The target was a DUF1801 domain-containing protein from Alteromonadaceae.

Target sequence: MSELKTRPTDAAVADFIQSVESKRRREDAWLLLKLFKSVTGKDPVMWGQSIIGYGTYTYTLANGKQNQFMRSGFSPRKQNMSVYVGAGMSENPQLLERLGKHKTSKACLYINKLDDIDLSVLEELIRADLAVMEQRYPE

Starting minibinder: QNRKNADKYFPESSEDEIEAIFVSLLRIVGQEKAKEEVLKYVKESLEARPDATEEQREKLIRVAEEFIKEQLQ

Modelled complex:
């Protein structure tokens, strides 16, 4: 992959969250900020226009080119809260059975509202996701 | 003054997700399946946004196809 448009920015994450129109989505985003900070010990960074990311890793494409990306993160969206924990879900599908109401793709967990889920299970999933990332891309 | 968020900036916010989905999936399922999931995401995103203009729909499809082409070449 040559150059991603989804790159880290200096934009304030707090300003982005404040711009989210839904009060419930904003409140859930603040909770996720705290949860990711607790799990990662890292400050959030805006990636592109709408993604809040934590940590970085470097990957190599088949053509030898290297790019950087976030290790994990989330994005408050109109339709849902997207949580980028695909590696955690792939290695720990049993956590999804305990989580509560959600949808998934291979890359993302989709949650309508945090009240629908058990936050302690979500924390386990984020920790599991980052453990897989650490194994695959050691710092 | 930054008023960008996922709800306001379709298809640009979905364009961010296209890259994020692809890169995230490289670490999970590999390049071939990552392509398939991006195309699935585009289809589902357009179905979830019946309010999107034809111009917005065409832009999202073009961005995804061009991105995938660049990754596989």
């Amino acid at each position: 992959m040559s150059e991603l448009k989804t790159r880290p920015t200096d934009a304030a994450v707090a300003d982005f969250i404040q711009s989210v129109e839904s009060k419930r989505r904003r409140e859930d985003a603040w909770l996720l900020l705290k949860l990711f900070k607790s799990v990662t010990g890292k400050d959030p960074v805006m990636w592109g226009q709408s993604i809040i990311g934590y940590g970085t890793y470097t990957y190599t494409l088949a053509n030898g080119k290297q790019n950087q990306f976030m290790r994990s993160g989330f994005s408050p969206r109109k339709q849902n809260m997207s949580v980028y924990v695909g590696a955690g879900m792939s290695e720990n599908p049993q956590l999804l059975e305990r989580l509560g109401k959600h949808k998934t793709s291979k890359a993302c967990l989709y949650i309508n509202k945090l009240d629908d889920i058990d936050l302690s299970v979500l924390e386990e999933l984020i920790r599991a996701d980052l453990a897989v990332m650490e194994q695959r891309y050691p710092e | 003054q930054n008023r960008k968020n996922a709800d306001k900036y379709f298809p640009e916010s979905s364009e961010d997700e296209i890259e994020a989905i692809f890169v995230s999936l490289l670490r999970i399922v590999g390049q071939e399946k990552a392509k398939e999931e991006v195309l699935k995401y585009v289809k589902e995103s357009l179905e979830a946004r019946p309010d999107a203009t034809e111009e917005q729909r065409e832009k999202l499809i073009r961005v995804a196809e061009e991105f995938i082409k660049e990754q596989l070449q």

Every structure and binding outcome here was computed rather than measured.

The first mutant was D7V+A48L. The binder's loop residue D7 hydrogen-bonded to the backbone of target K78, while A48 in helix 2 grazed target Q79. Predicted binding after these mutations was about unchanged, so the starting design remained the incumbent. V7 found no lasting contact and L48 still only grazed Q79, suggesting that the K78 bond was dispensable.

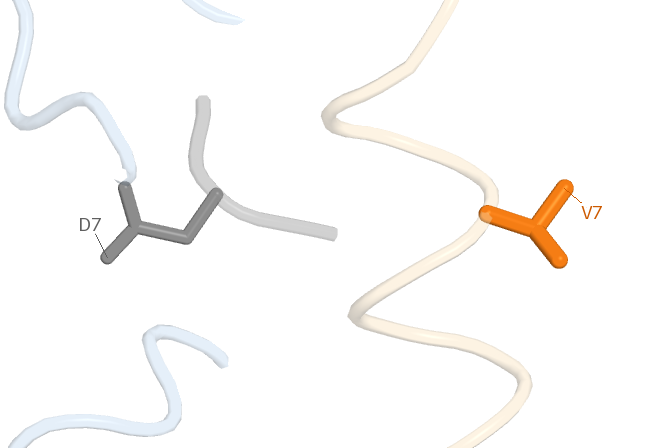
D7V, with the old binder overlaid on the new pose, the old side chain gray and the new orange; target residues, otherwise blue, are too distant to appear. Dashes in these pictures mark polar contacts in a single prediction; a bond that most other predictions lack is treated as absent in the text.

Next came N5T+E17M. Loop residue N5 touched target F16, S19 and V20, while E17 in helix 1 salt-bridged target R77 and hydrogen-bonded to S82 and Y84. The modelled complex appeared about as stable as the incumbent. T5 let go, and M17 lay against target I51, R77 and Y84, perhaps replacing polar bonds with nonpolar contact.

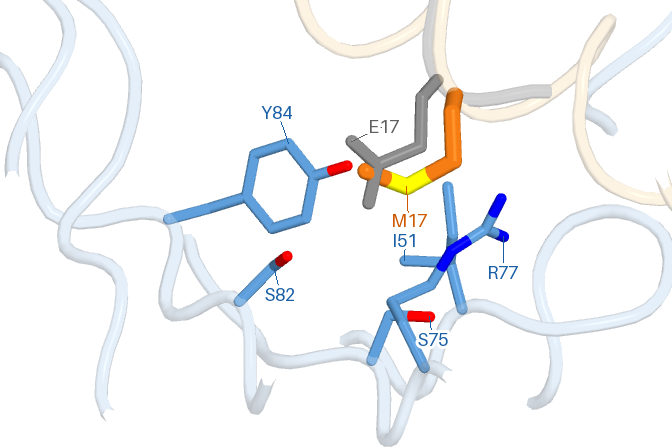
E17M beside target I51, R77, S82 and Y84.

N5F+D7I+S24Y changed the same two loop residues plus S24 in helix 1, which brushed target F69, Y84 and A107. This sequence was predicted to bind more loosely. Y24 hydrogen-bonded to target D129 and the backbone of G86 and A87, but both loop positions disengaged. More contacts at one site did not guarantee a better interface.

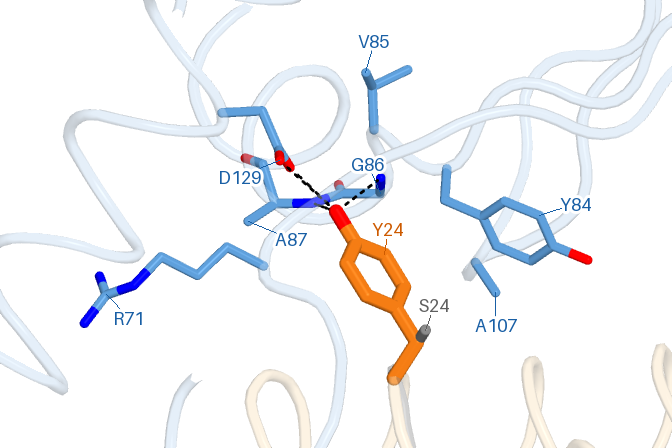
S24Y among target Y84, G86, A87 and D129.

A20M+V23W enlarged two helix 1 residues: A20 rested on target F69 and Y84, and V23 on L4, Y59 and F69. With these mutations, the target was expected to find the binder a far looser partner. M20 left F69, W23 kept only F69, and the binder shifted, costing its D16 bonds to the target backbone. Crowding was a likely cause.

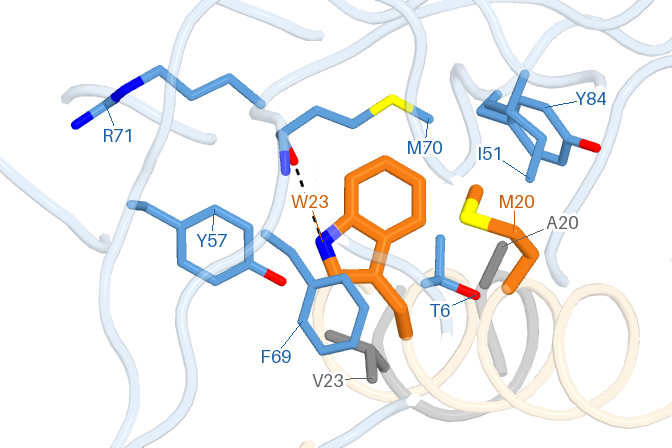
A20M+V23W near target T6, I51, F69 and Y84.

E17F+E37H replaced the glutamate paired with target R77 and a helix 2 glutamate touching target K106. The model said this weakened the interface. H37 still touched K106, while F17 met only R77. The rigid ring may have sacrificed the polar bonds without matching methionine's broader fit.

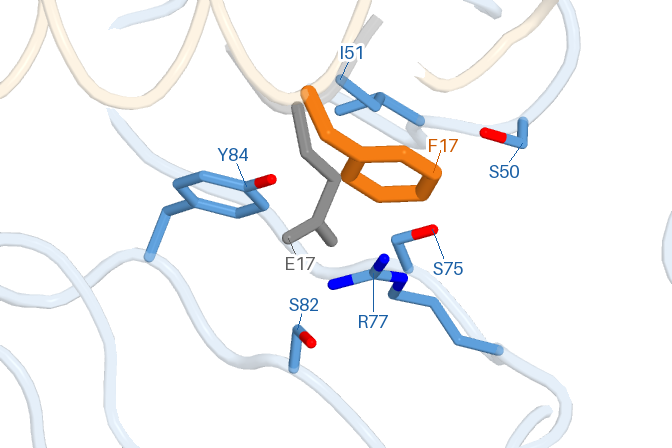
E17F beside target I51, R77 and Y84.

In R3K+D16E, loop residue R3 had skimmed target S19, and D16 in helix 1 had hydrogen-bonded to target T6, Q49 and S50. Predicted binding improved, making this the incumbent. K3 made no lasting contact, E16 kept the Q49 and S50 bonds, and the binder gained contacts with target L61, A62 and K65. The longer acid may have let it settle differently, though neither mutation was tested alone.

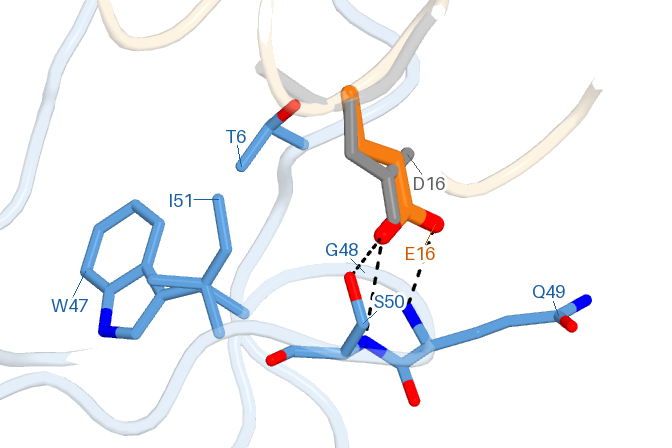
D16E near target T6, G48, Q49 and S50.

L25E+R49H+Q71E altered helix 1, a loop and helix 3. L25 touched target K106 and A107, R49 touched target Q79, and Q71's backbone bonded to target N63. The modelled complex appeared more stable, and this mutant became the incumbent. In a shifted pose, E71 hydrogen-bonded to target Y59 and N67, E25 stayed by K106, and H49 disengaged. The new bonds, or added negative charge near a lysine-rich surface, may have helped.

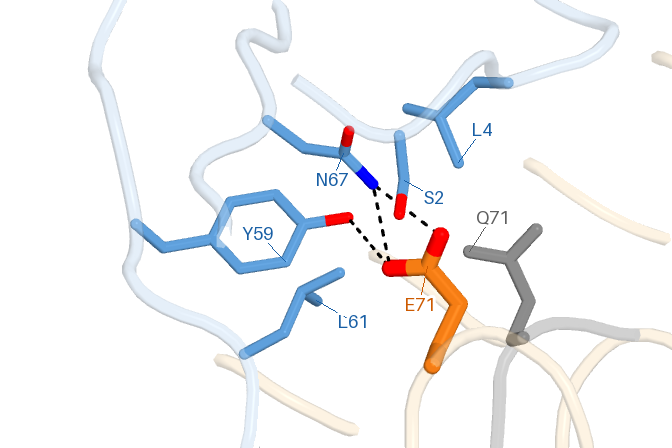
Q71E beside target Y59, L61 and N67.

S13M+E66R+E71Q changed a loop serine grazing target R77, a helix 3 glutamate salt-bridged to target K5, and the new partner of target Y59 and N67. The sequence was predicted to bind about as tightly as the incumbent and was not kept. M13 leaned on R77, R66 sat against the like-charged K5, and Q71 kept its bonds while adding target L4. Gains and losses may have cancelled.

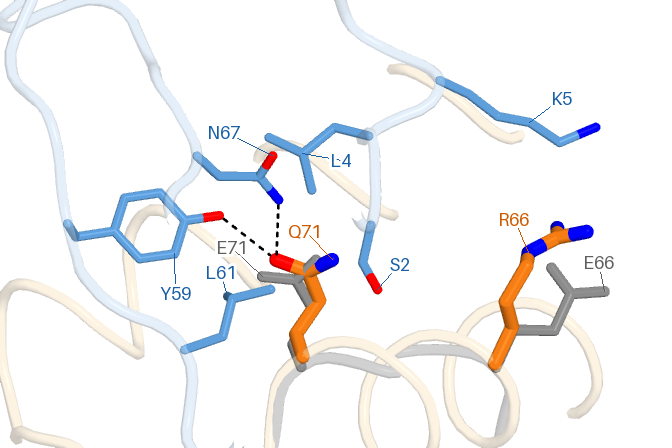
E66R+E71Q near target L4, K5, Y59 and N67.

E25L+E71Q reverted the glutamates facing target K106 and target Y59 and N67. The target was expected to find this an essentially unchanged partner, so the incumbent stayed. L25 regained target A107 and Q71 added target S2 and L4, contacts that did not explain the tie.

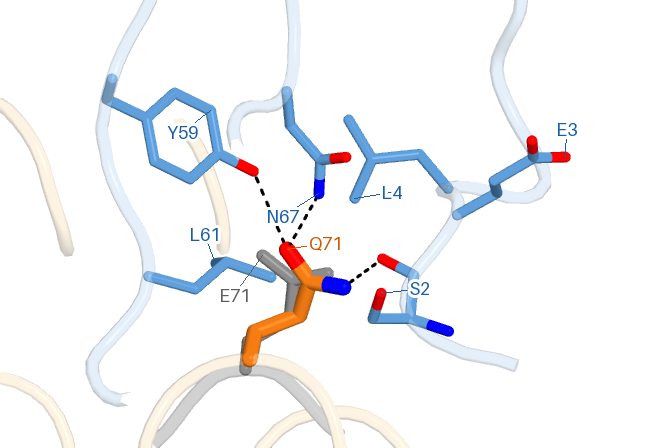
E71Q beside target S2, L4, Y59 and N67.

S13E+V23W replaced the serine near target R77 and the valine against target L4, Y59 and F69. The model said this greatly weakened the interface. E13 remained peripheral, while W23 lost L4 and reached target T6 and Q68. The pose moved, separating binder A20 from F69 and again suggesting that tryptophan was too bulky.

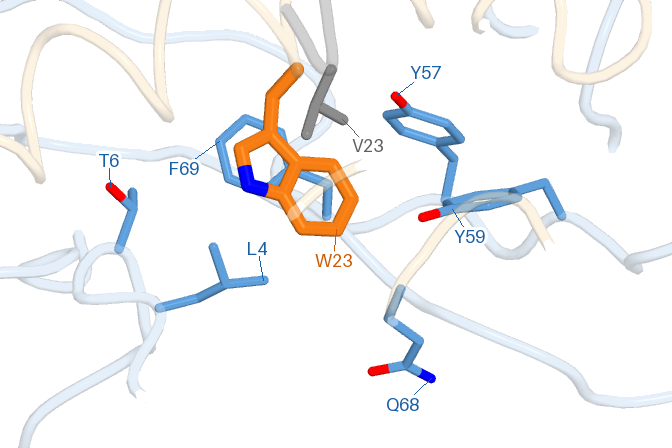
V23W among target T6, Y59, Q68 and F69.

V23M+Q31M+E66D changed that valine, a helix 2 glutamine skimming target T60 and A62, and the acid paired with target K5. Predicted binding fell sharply. M23 kept valine's neighbours and M31 reached target L61, but D66 lost the salt bridge, and binder A20 and I21 lost contacts. A longer side chain at position 23 may have pried helix 1 away.

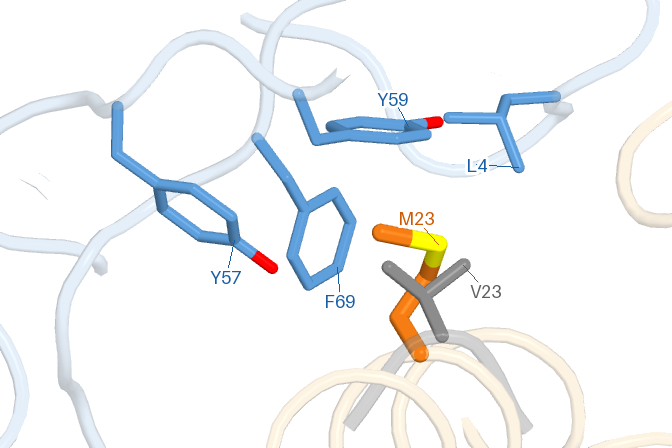
V23M against target L4, Y59 and F69.

E66R+E71Q revisited the helix 3 glutamates bonded to target K5, Y59 and N67, leaving binder S13 alone. The modelled complex appeared more stable, and it became the incumbent. Q71 kept its bonds and added target L4 and the S2 backbone, while binder N5 and D7 engaged target K106 and Y110. These gains may have outweighed placing R66 beside K5. Comparison with the earlier triple mutant implied that S13M had erased the benefit.

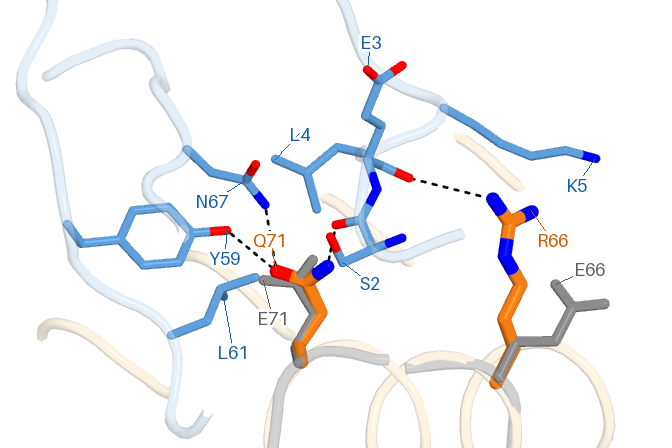
E66R+E71Q with target S2, L4, K5, Y59 and N67.

In K8D+E70F+Q71L, loop residue K8 had touched target K103, E70 in helix 3 had touched target M1, and Q71 had bonded to target S2, Y59 and N67. The sequence was predicted to bind far more loosely. D8 gained a salt bridge and F70 spread over Q71's former partners, but L71 merely brushed target L61. Losing glutamine's hydrogen bonds plausibly contributed.

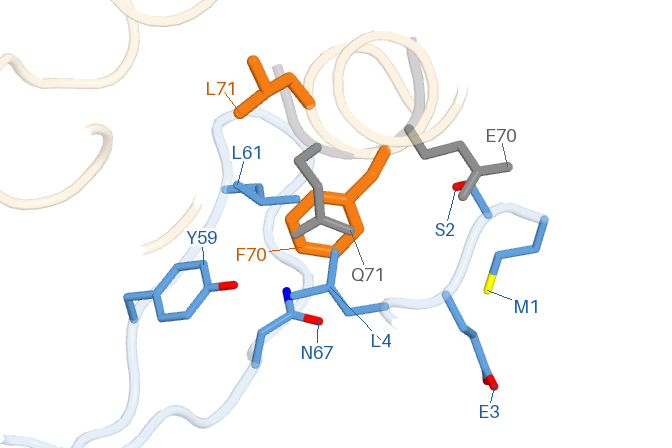
E70F+Q71L near target S2, L4, Y59, L61 and N67.

A20V+R27F changed the alanine on target F69 and Y84 and a helix 1 arginine bonded to target Y57 and the M70 and R71 backbone. The target was expected to find this a looser partner. Both replacements reached additional residues, but V20 may have been cramped, and F27's ring could not supply arginine's hydrogen bonds.

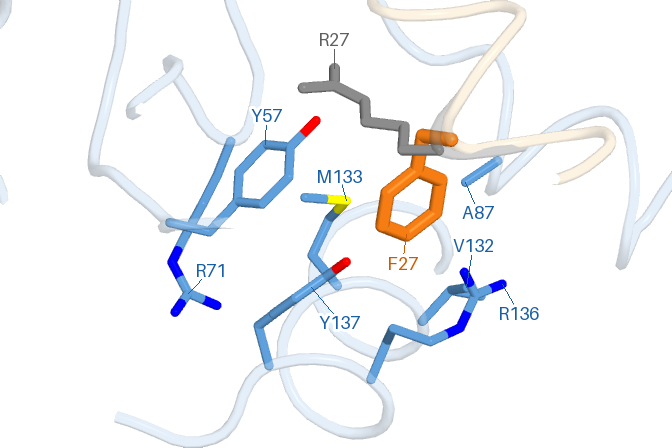
R27F among target Y57, M133, R136 and Y137.

E12K+E15D replaced a loop glutamate hydrogen-bonded to target Q79 and N80 and a helix 1 glutamate grazing target K5. The model said this weakened the interface. D15 salt-bridged K5, but K12 lost its bonds, as did binder N5 and D7, suggesting a loosened loop.

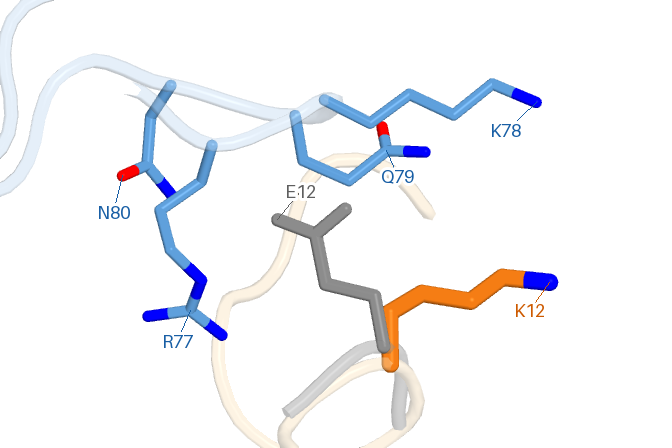
E12K beside target Q79 and N80.

In Y9S+I28Q+E37Y, loop residue Y9 had lain against target Q79, N80, K103 and Y110. I28 in helix 1 had covered target G86, A87, K106 and A107, sharing K106 with binder E37. Predicted binding dropped steeply. S9 retained only Q79, Q28 traded some packing for hydrogen bonds, and Y37 stayed on K106. Lost aromatic and aliphatic contact was a likely cost.

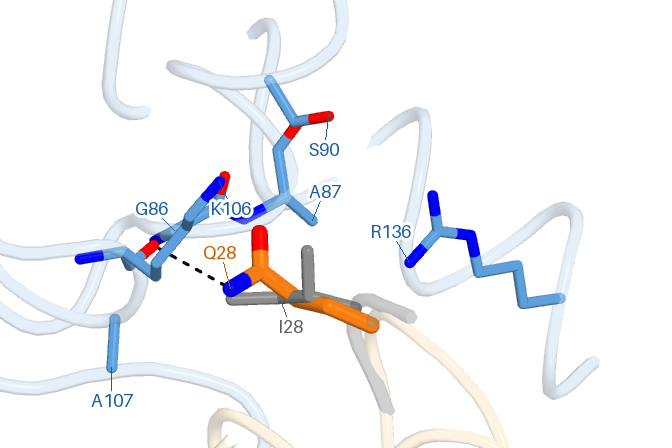
I28Q near target G86, A87, K106 and A107.

Y9L+E17R replaced the same tyrosine and the glutamate bonded to target S50 and R77. The modelled complex appeared far less stable than the incumbent. L9 hardly reached target Q79, and R17 faced the positive R77. Both the missing ring and charge repulsion could have contributed.

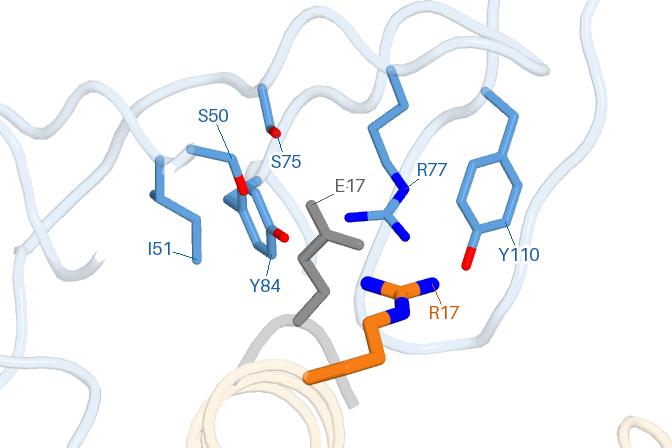
E17R beside target S50, I51 and R77.

The best design overall came from the E66R+E71Q mutant and was predicted to bind far better than the start. It carried R3K+D16E+L25E+R49H+E66R, with position 71 back at glutamine.

Final sequence: QNKKNADKYFPESSEEEIEAIFVSELRIVGQEKAKEEVLKYVKESLEAHPDATEEQREKLIRVAERFIKEQLQ

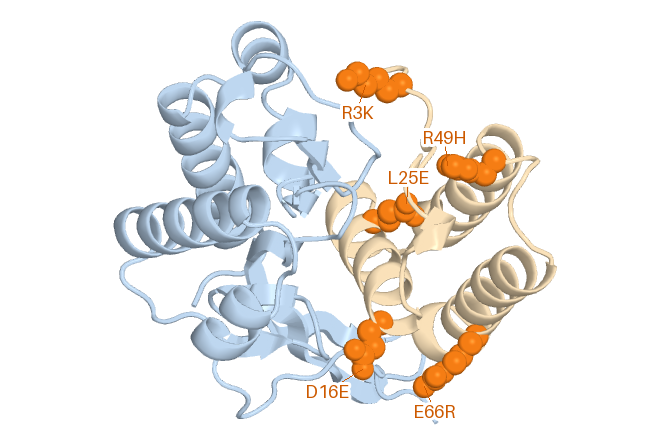
The final complex, with the target pale blue, the binder pale orange and side chains that differ from the start as orange spheres.

For this target, the predictions favored a closely seated helix 1: small A20 and V23 against the patch around target F69, nonpolar I28 beside target G86 and A87, and R27 donating hydrogen bonds. The binder's acidic E16, E17 and E19 met the target around T6, Q49 and R77, although methionine was tolerated at 17. On either side, the favored design held an aromatic Y9 and an acidic E12 near target Q79 and N80, and a hydrogen-bonding residue at 71 for target Y59 and N67.

Because mutations came in groups, most individual preferences remained inferences. The predictions argued against extra bulk at binder positions 20 and 23, positive charge at 12 or 17, removing the ring at 9, and nonpolar replacements at 27 or 71.